The surface covered by this nanobody combined a helical face with neighboring strands and loops, including the target's C-terminal tail. The target was a bacterial nucleotidyl transferase domain-containing protein. All structures and binding effects were computed, and none was tested experimentally.

Target sequence: MKAIILAAGRGERMRPLTLKTPKPLLSVGNMTLIDHALYQLRIAGITDVVINVHHLGEQIMQHCGDGSAIGMCIQYSIENELLETGGGIYQALPLLGDKPFLVVSADVWTAYPLKQLTQKNVSGAHLVFVDNPDFHPKGDYGLDSKGIVHFDTSIKYTYANIAVLHPDLFRDEKAGVFRLSTVFHRAIKKGVMTGEHYTGVWHNVGTPNDLERLGPAHKYPLGLNGTTFPD

Starting nanobody: ELQLVESGGGLVQAGGSLTVSCAASGDILNLPFMGWSRQAPGKERELVADINFLGTTYYADTVKGRFTISRDNAKNTLYLQMNSLKPEDTAMYYCAAKTSVSEPVFSHWGQGTQVTVSG

Predicted structure:
Amino acid sequence: MKAIILAAGRGERMRPLTLKTPKPLLSVGNMTLIDHALYQLRIAGITDVVINVHHLGEQIMQHCGDGSAIGMCIQYSIENELLETGGGIYQALPLLGDKPFLVVSADVWTAYPLKQLTQKNVSGAHLVFVDNPDFHPKGDYGLDSKGIVHFDTSIKYTYANIAVLHPDLFRDEKAGVFRLSTVFHRAIKKGVMTGEHYTGVWHNVGTPNDLERLGPAHKYPLGLNGTTFPD
Amino acid sequence: ELQLVESGGGLVQAGGSLTVSCAASGDILNLPFMGWSRQAPGKERELVADINFLGTTYYADTVKGRFTISRDNAKNTLYLQMNSLKPEDTAMYYCAAKTSVSEPVFSHWGQGTQVTVSG
Repeated sequence: MKAIILAAGRGERMRPLTLKTPKPLLSVGNMTLIDHALYQLRIAGITDVVINVHHLGEQIMQHCGDGSAIGMCIQYSIENELLETGGGIYQALPLLGDKPFLVVSADVWTAYPLKQLTQKNVSGAHLVFVDNPDFHPKGDYGLDSKGIVHFDTSIKYTYANIAVLHPDLFRDEKAGVFRLSTVFHRAIKKGVMTGEHYTGVWHNVGTPNDLERLGPAHKYPLGLNGTTFPD
Repeated sequence: ELQLVESGGGLVQAGGSLTVSCAASGDILNLPFMGWSRQAPGKERELVADINFLGTTYYADTVKGRFTISRDNAKNTLYLQMNSLKPEDTAMYYCAAKTSVSEPVFSHWGQGTQVTVSG
């Protein structure tokens, strides 16, 4: 299975940090956000990776390289304008091929086991959902007891920015600027979207406060008091 | 189970150099972080240096410019090259690893190797 890491955002809510450093290269402890995404794919056994880039994209490409040193093949989809997530994935489709692929965001810091998705056979899409964070209290979509995604349910969850997509979802699209939600809404109407609810560690890193909140928990501590070994 | 075994410690004169090694029993590219910590007698353990799976490094201010962390992925071995050694570098040096990015501390430790800087 191939994967795309979504790394083309401007990181405007991270300013001024993102004026000189692209958001995927901001760190939680001693690991950049994109290092975390690459690690999660590596341990899931995914070695063919596409990274879309735009804002300060040369820095991202220089940092990640071609992946050969870590047993990966990294390719880049260079976006000369902001395409939104739908348009960005569409532009990357020639690199992703004709089989289902994994989508992850560089904005996400999670313990979600991506390996569970590498065996998903989808006709449309399979989405990972989380409980609604404070910044998105209404959520995006609902799940039924069979794991089918619906609009207009009494209980909604938030899309975790982790999904398996079939490239056929994009066959009616054109090159240009469009949101991934446009593609998702069509898939929901066709009944070809499934999902799962994840309750483990998940954070969307959108602001400097999010980095600060995560930083102490994921920095390289000496332990709680600096004098103890873990067992 | 991951095992970490240090070697290469010893006695060295001030201003000298020494390399310590850590052999891992598994693929070190599956570890988000590896690192070196040290503990002098009567003192708290301190982080010396770490390296993530992508090769990004961190150094404590006390060793920056003198010590170099590196790894050989094919041999599953972590190194610490120590130059311009000072008596205050005398400590037990421990190899360590995290097995998950969500862990706040190292979860796996070696037995340590003694480095003693004289003079």

Numbering runs sequentially along each chain and follows no antibody scheme. Each round mutated the parent sequence, meaning the best design up to that point.

## Round 1: P32I

The binder's P32, in CDR1, rested against target Y39. With isoleucine there, predicted affinity worsened. The variant could not be placed reliably on the target, so no contacts explained the loss.

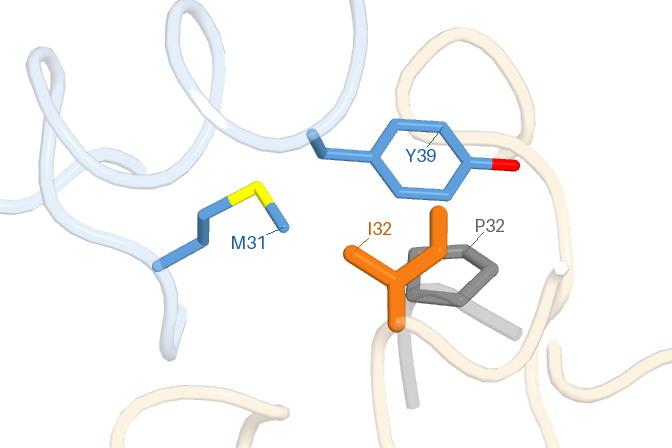
P32I beside target M31 and Y39, with the old side chain gray, the new one orange and target residues blue. Only one of the repeated predictions is pictured each time, with dashes for its possible hydrogen bonds; the text follows the consensus of the predictions, so the two can differ.

## Round 2: P32G

P32G removed the same ring from against target Y39, and left the modeled hold looser. Again the binding mode was uncertain. With both a larger and a smaller residue losing ground, proline's shape or rigidity probably mattered.

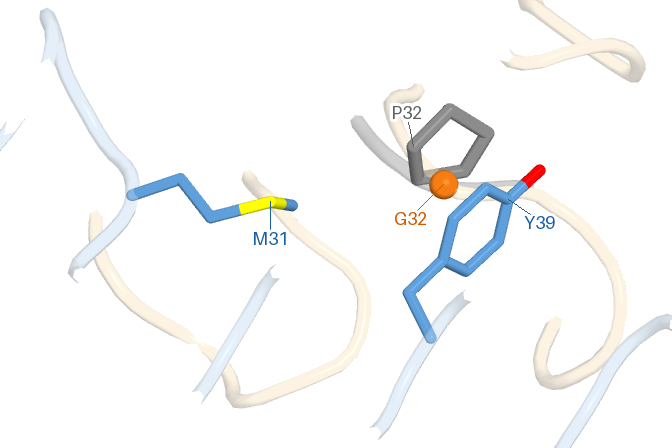
P32G beside target M31 and Y39.

## Round 3: V101F

In CDR3, V101 touched target M31, H36 and Y39 and made a backbone hydrogen bond to H218. V101F was predicted to be neutral for binding and was not kept. The ring lay against target H36 and W109, apparently trading one set of contacts for another of similar worth.

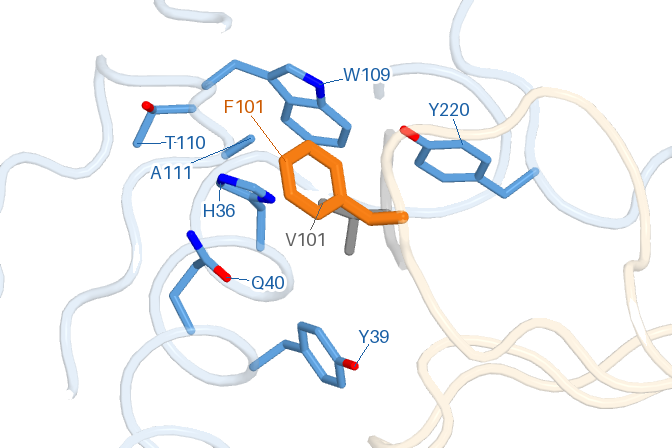
V101F among target residues including H36, Y39 and W109.

## Round 4: N30Y

The binder's N30, in CDR1, made a backbone hydrogen bond to target Y39. Against the parent sequence, N30Y ranked lower for predicted binding. No dependable complex emerged, leaving the cause unclear, since a backbone bond need not require asparagine.

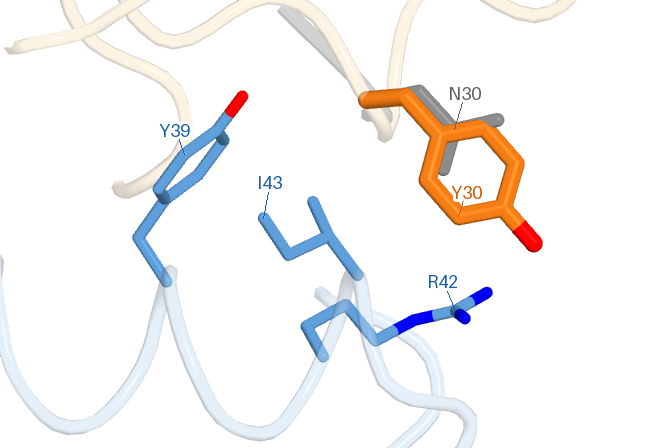
N30Y near target Y39, R42 and I43.

## Round 5: F53H

F53, in CDR2, sat on target D35, L38, Y39 and I70. With histidine in its place, the models suggested poorer binding. They offered no trustworthy orientation, but a smaller, more polar ring would be expected to suit this largely hydrophobic patch less well.

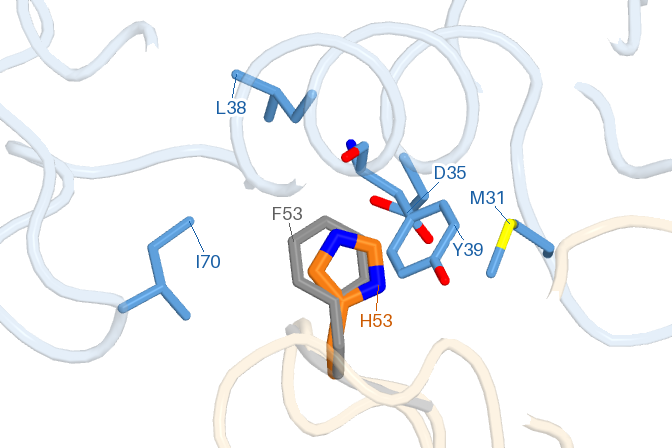
F53H laid onto the parent's pose, with target M31, D35, L38, Y39 and I70.

## Round 6: D50E and Y58N

Both CDR2 residues, D50 and Y58, leaned on target N30, and D50 also hydrogen-bonded to it. With D50E and Y58N together, predicted affinity improved, and both entered the parent sequence.

The longer E50 kept the hydrogen bond, while N58 only grazed target N30 and L224. Binder V101 gained contact with target W109 and lost its bond to H218. The pair may have let the interface settle differently, but neither mutation could be credited alone.

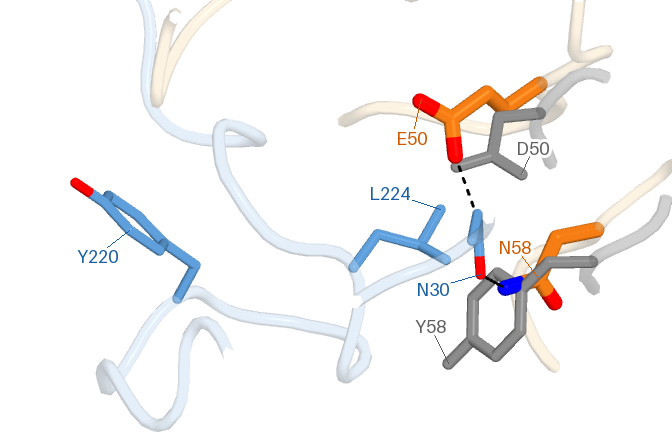
D50E and Y58N with target N30, Y220 and L224.

## Round 7: L54M

L54, in CDR2, lay against target D35, L38 and I70. L54M left the modeled hold much tighter and was carried forward.

Methionine touched the same three residues, but the binder shifted and its framework made new contacts with the target's tail. Binder S37 hydrogen-bonded to the backbone of target G226, R45 packed against that glycine, and E46 met target P230. An unbranched, flexible side chain may have filled the patch while allowing this better seating.

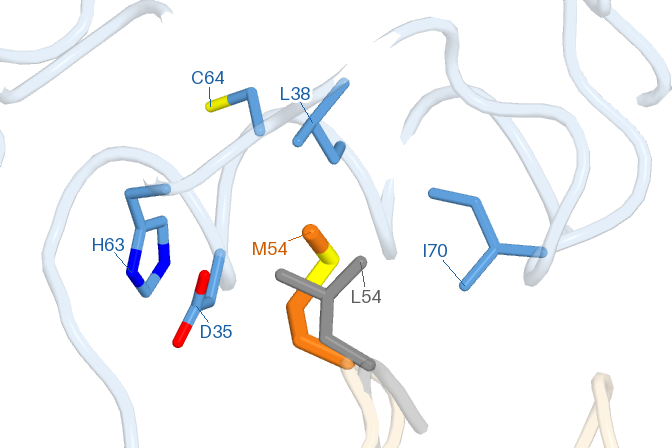
L54M with target D35, L38, H63, C64 and I70.

## Round 8: V105T

V105, in CDR3, now touched target T227. The similarly shaped but more polar threonine ranked about level with the parent sequence for predicted binding, and valine stayed. T105 found no lasting partner and the three new framework contacts disappeared, so contacts alone did not explain the tie.

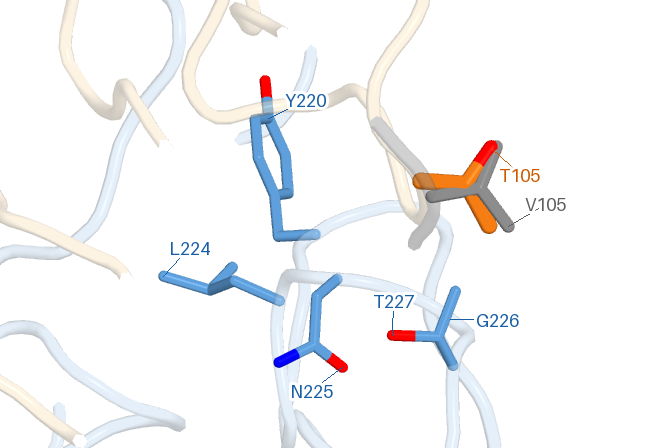
V105T near target Y220 and L224 through T227.

## Round 9: D27N and K98E

D27, in CDR1, formed a salt bridge with target R42, while K98, in CDR3, brushed target T227. Together, D27N and K98E were predicted to be strongly unfavorable.

N27 scarcely reached the arginine, E98 had no stable partner, and the binder shifted, losing its L29 contact with target R42. Removing the charge pair was a likely cause, although the charge reversal at 98 could have contributed too.

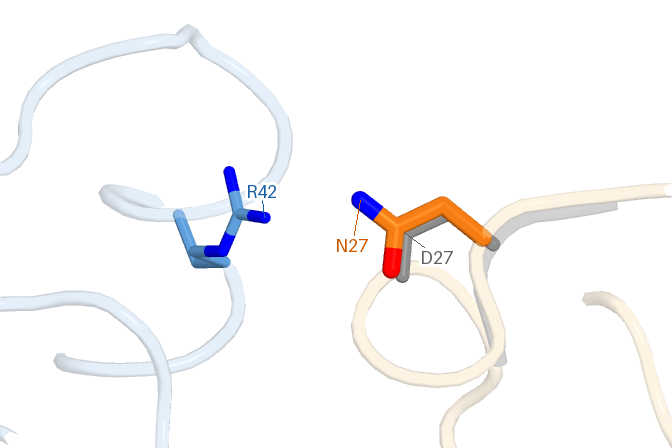
D27N beside target R42.

## Round 10: P32Y

P32Y put an aromatic ring where the CDR1 proline met target Y39, and the models pointed to weaker binding. Tyrosine reached target M31, Y39 and W109 and added a backbone hydrogen bond to Y39. However, the binder moved and lost framework contacts with target G226 and P230. This fitted the idea that proline supplied a loop geometry that extra contacts could not replace.

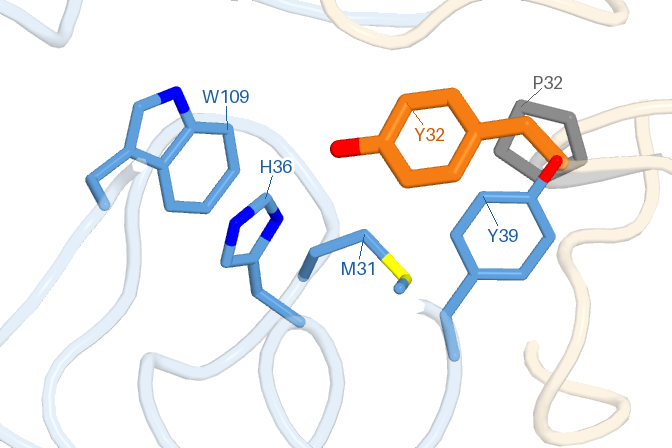
P32Y with target M31, H36, Y39 and W109.

## Round 11: F53W

Binder F53 by now contacted target L38, Y39, R42 and I70. With tryptophan there, predicted affinity worsened sharply. The indole kept all four partners and even hydrogen-bonded to the backbone of target D35. Elsewhere, binder V101 regained its bond to target H218, while P104 lost target Y220. These changes hardly explained so large a drop; perhaps the bigger ring fitted only with strain.

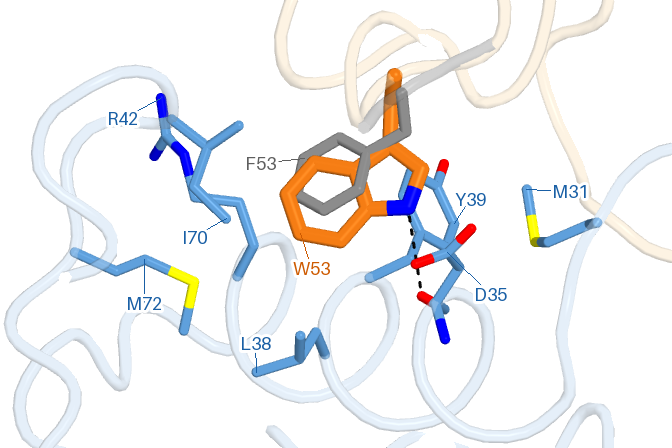
F53W among target residues including D35, L38, Y39, R42 and I70.

## Round 12: L29Q

L29, in CDR1, covered target R42 and I70. L29Q loosened the predicted hold. Glutamine only skimmed both residues, and the binder lost the D27 salt bridge and the hydrogen bond from framework N73 to the backbone of target A69. Leucine's nonpolar packing probably helped position those polar contacts.

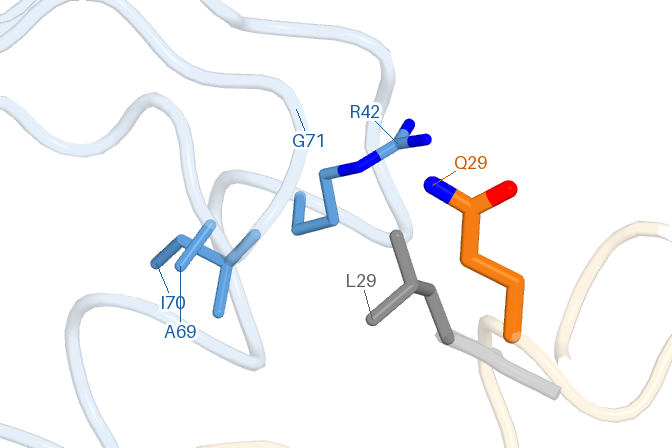
L29Q with target R42, A69, I70 and G71.

## Round 13: S102F

S102, in CDR3, had no persistent contact with the target. S102F was computed to be favorable for binding and joined the parent sequence. The phenyl ring nestled against target H36, W109, T110, A111 and V201, probably burying a largely nonpolar surface that serine was too small to reach.

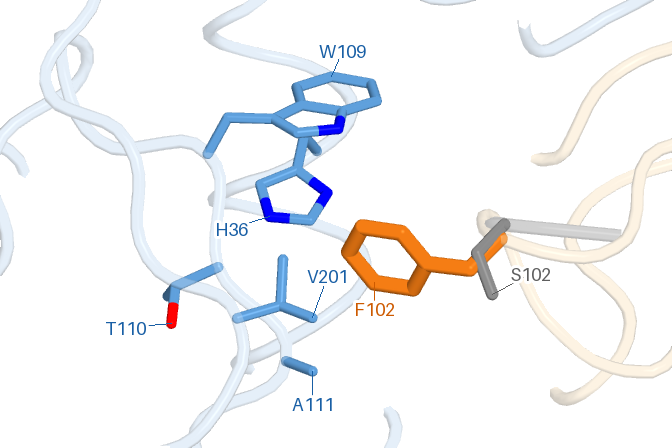
S102F with target H36, W109, T110, A111 and V201.

## Round 14: F53G

F53G removed the CDR2 ring that lay on target L38, Y39, R42 and I70. The variant ranked far below the parent sequence for predicted binding. Glycine retained only a glancing contact with target R42, the binder shifted, and the D27 salt bridge was lost. Taken with histidine and tryptophan, this suggested a site sensitive to both size and polarity.

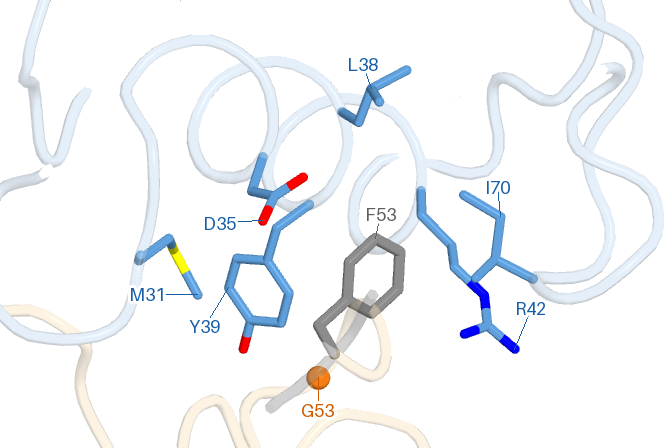
F53G with target M31, D35, L38, Y39, R42 and I70.

## Round 15: F102T

Binder F102 spanned target H36, W109, T110, A111 and V201. With threonine in its place, the nanobody was expected to bind less well. T102 made only faint contact with target W109 and H218, and the binder moved, giving up framework contacts with target G226 and T227. Like serine, threonine seemed too small and polar for this patch.

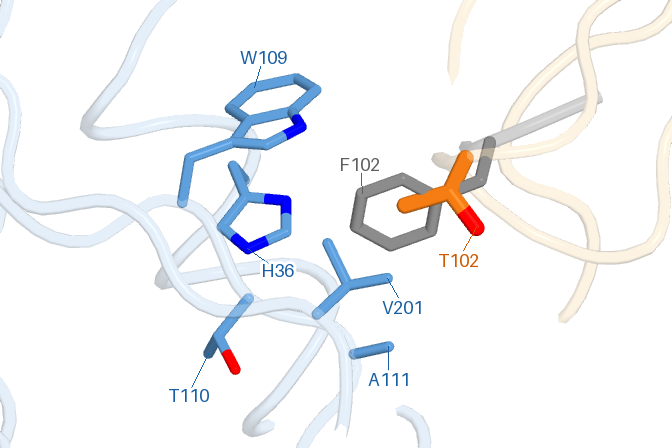
F102T with target H36, W109, T110, A111 and V201.

## Round 16: V101Y

Binder V101 sat against target M31, Y39 and W109. With V101Y, predicted affinity fell. Tyrosine kept those partners and added target H36, but the binder shifted and lost framework contacts with target G226 and P230. Phenylalanine had been tolerated here in an earlier parent, so the hydroxyl or the changed surroundings, now including binder F102, may have been responsible.

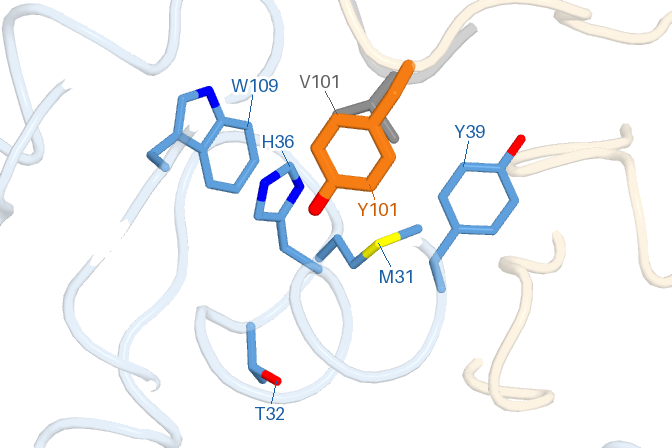
V101Y with target M31, T32, H36, Y39 and W109.

## The best design and what the target favored

The best design came from round 13 and carried D50E, L54M, Y58N and S102F. It ranked far above the start for predicted binding, with a confidently modeled interface.

Final sequence: ELQLVESGGGLVQAGGSLTVSCAASGDILNLPFMGWSRQAPGKERELVAEINFMGTTNYADTVKGRFTISRDNAKNTLYLQMNSLKPEDTAMYYCAAKTSVFEPVFSHWGQGTQVTVSG

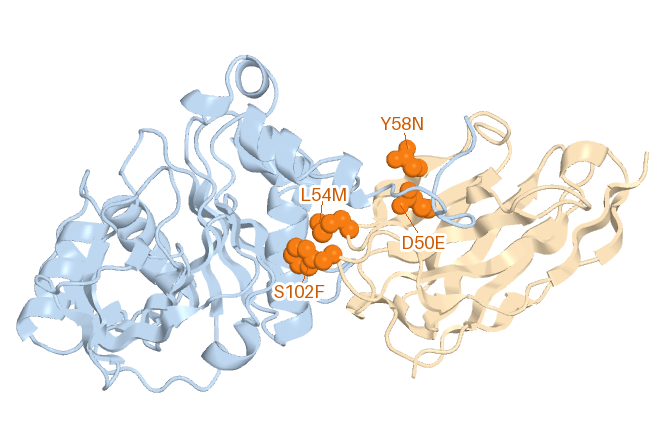
The final complex, with the target pale blue, the binder pale orange and side chains that differ from the start as orange spheres.

The predictions favored well-fitted hydrophobic side chains on two target patches. Around target L38 and I70, they preferred phenylalanine at binder position 53, flexible methionine at 54 and leucine at 29. Around target W109, they preferred phenylalanine at 102 beside a compact valine at 101.

The favored binder also kept P32 and N30 against target Y39, an acidic D27 opposite target R42, and E50 bonded to target N30, a glutamate assessed only together with N58. Its framework lay along the target's tail, although losing some of those contacts was not always costly.

The models argued against replacing binder P32, placing tyrosine at 30 or 101, resizing F53, putting polar residues at 29 or 102, and combining D27N with K98E. Extra contacts from a larger ring did not by themselves mean better predicted binding.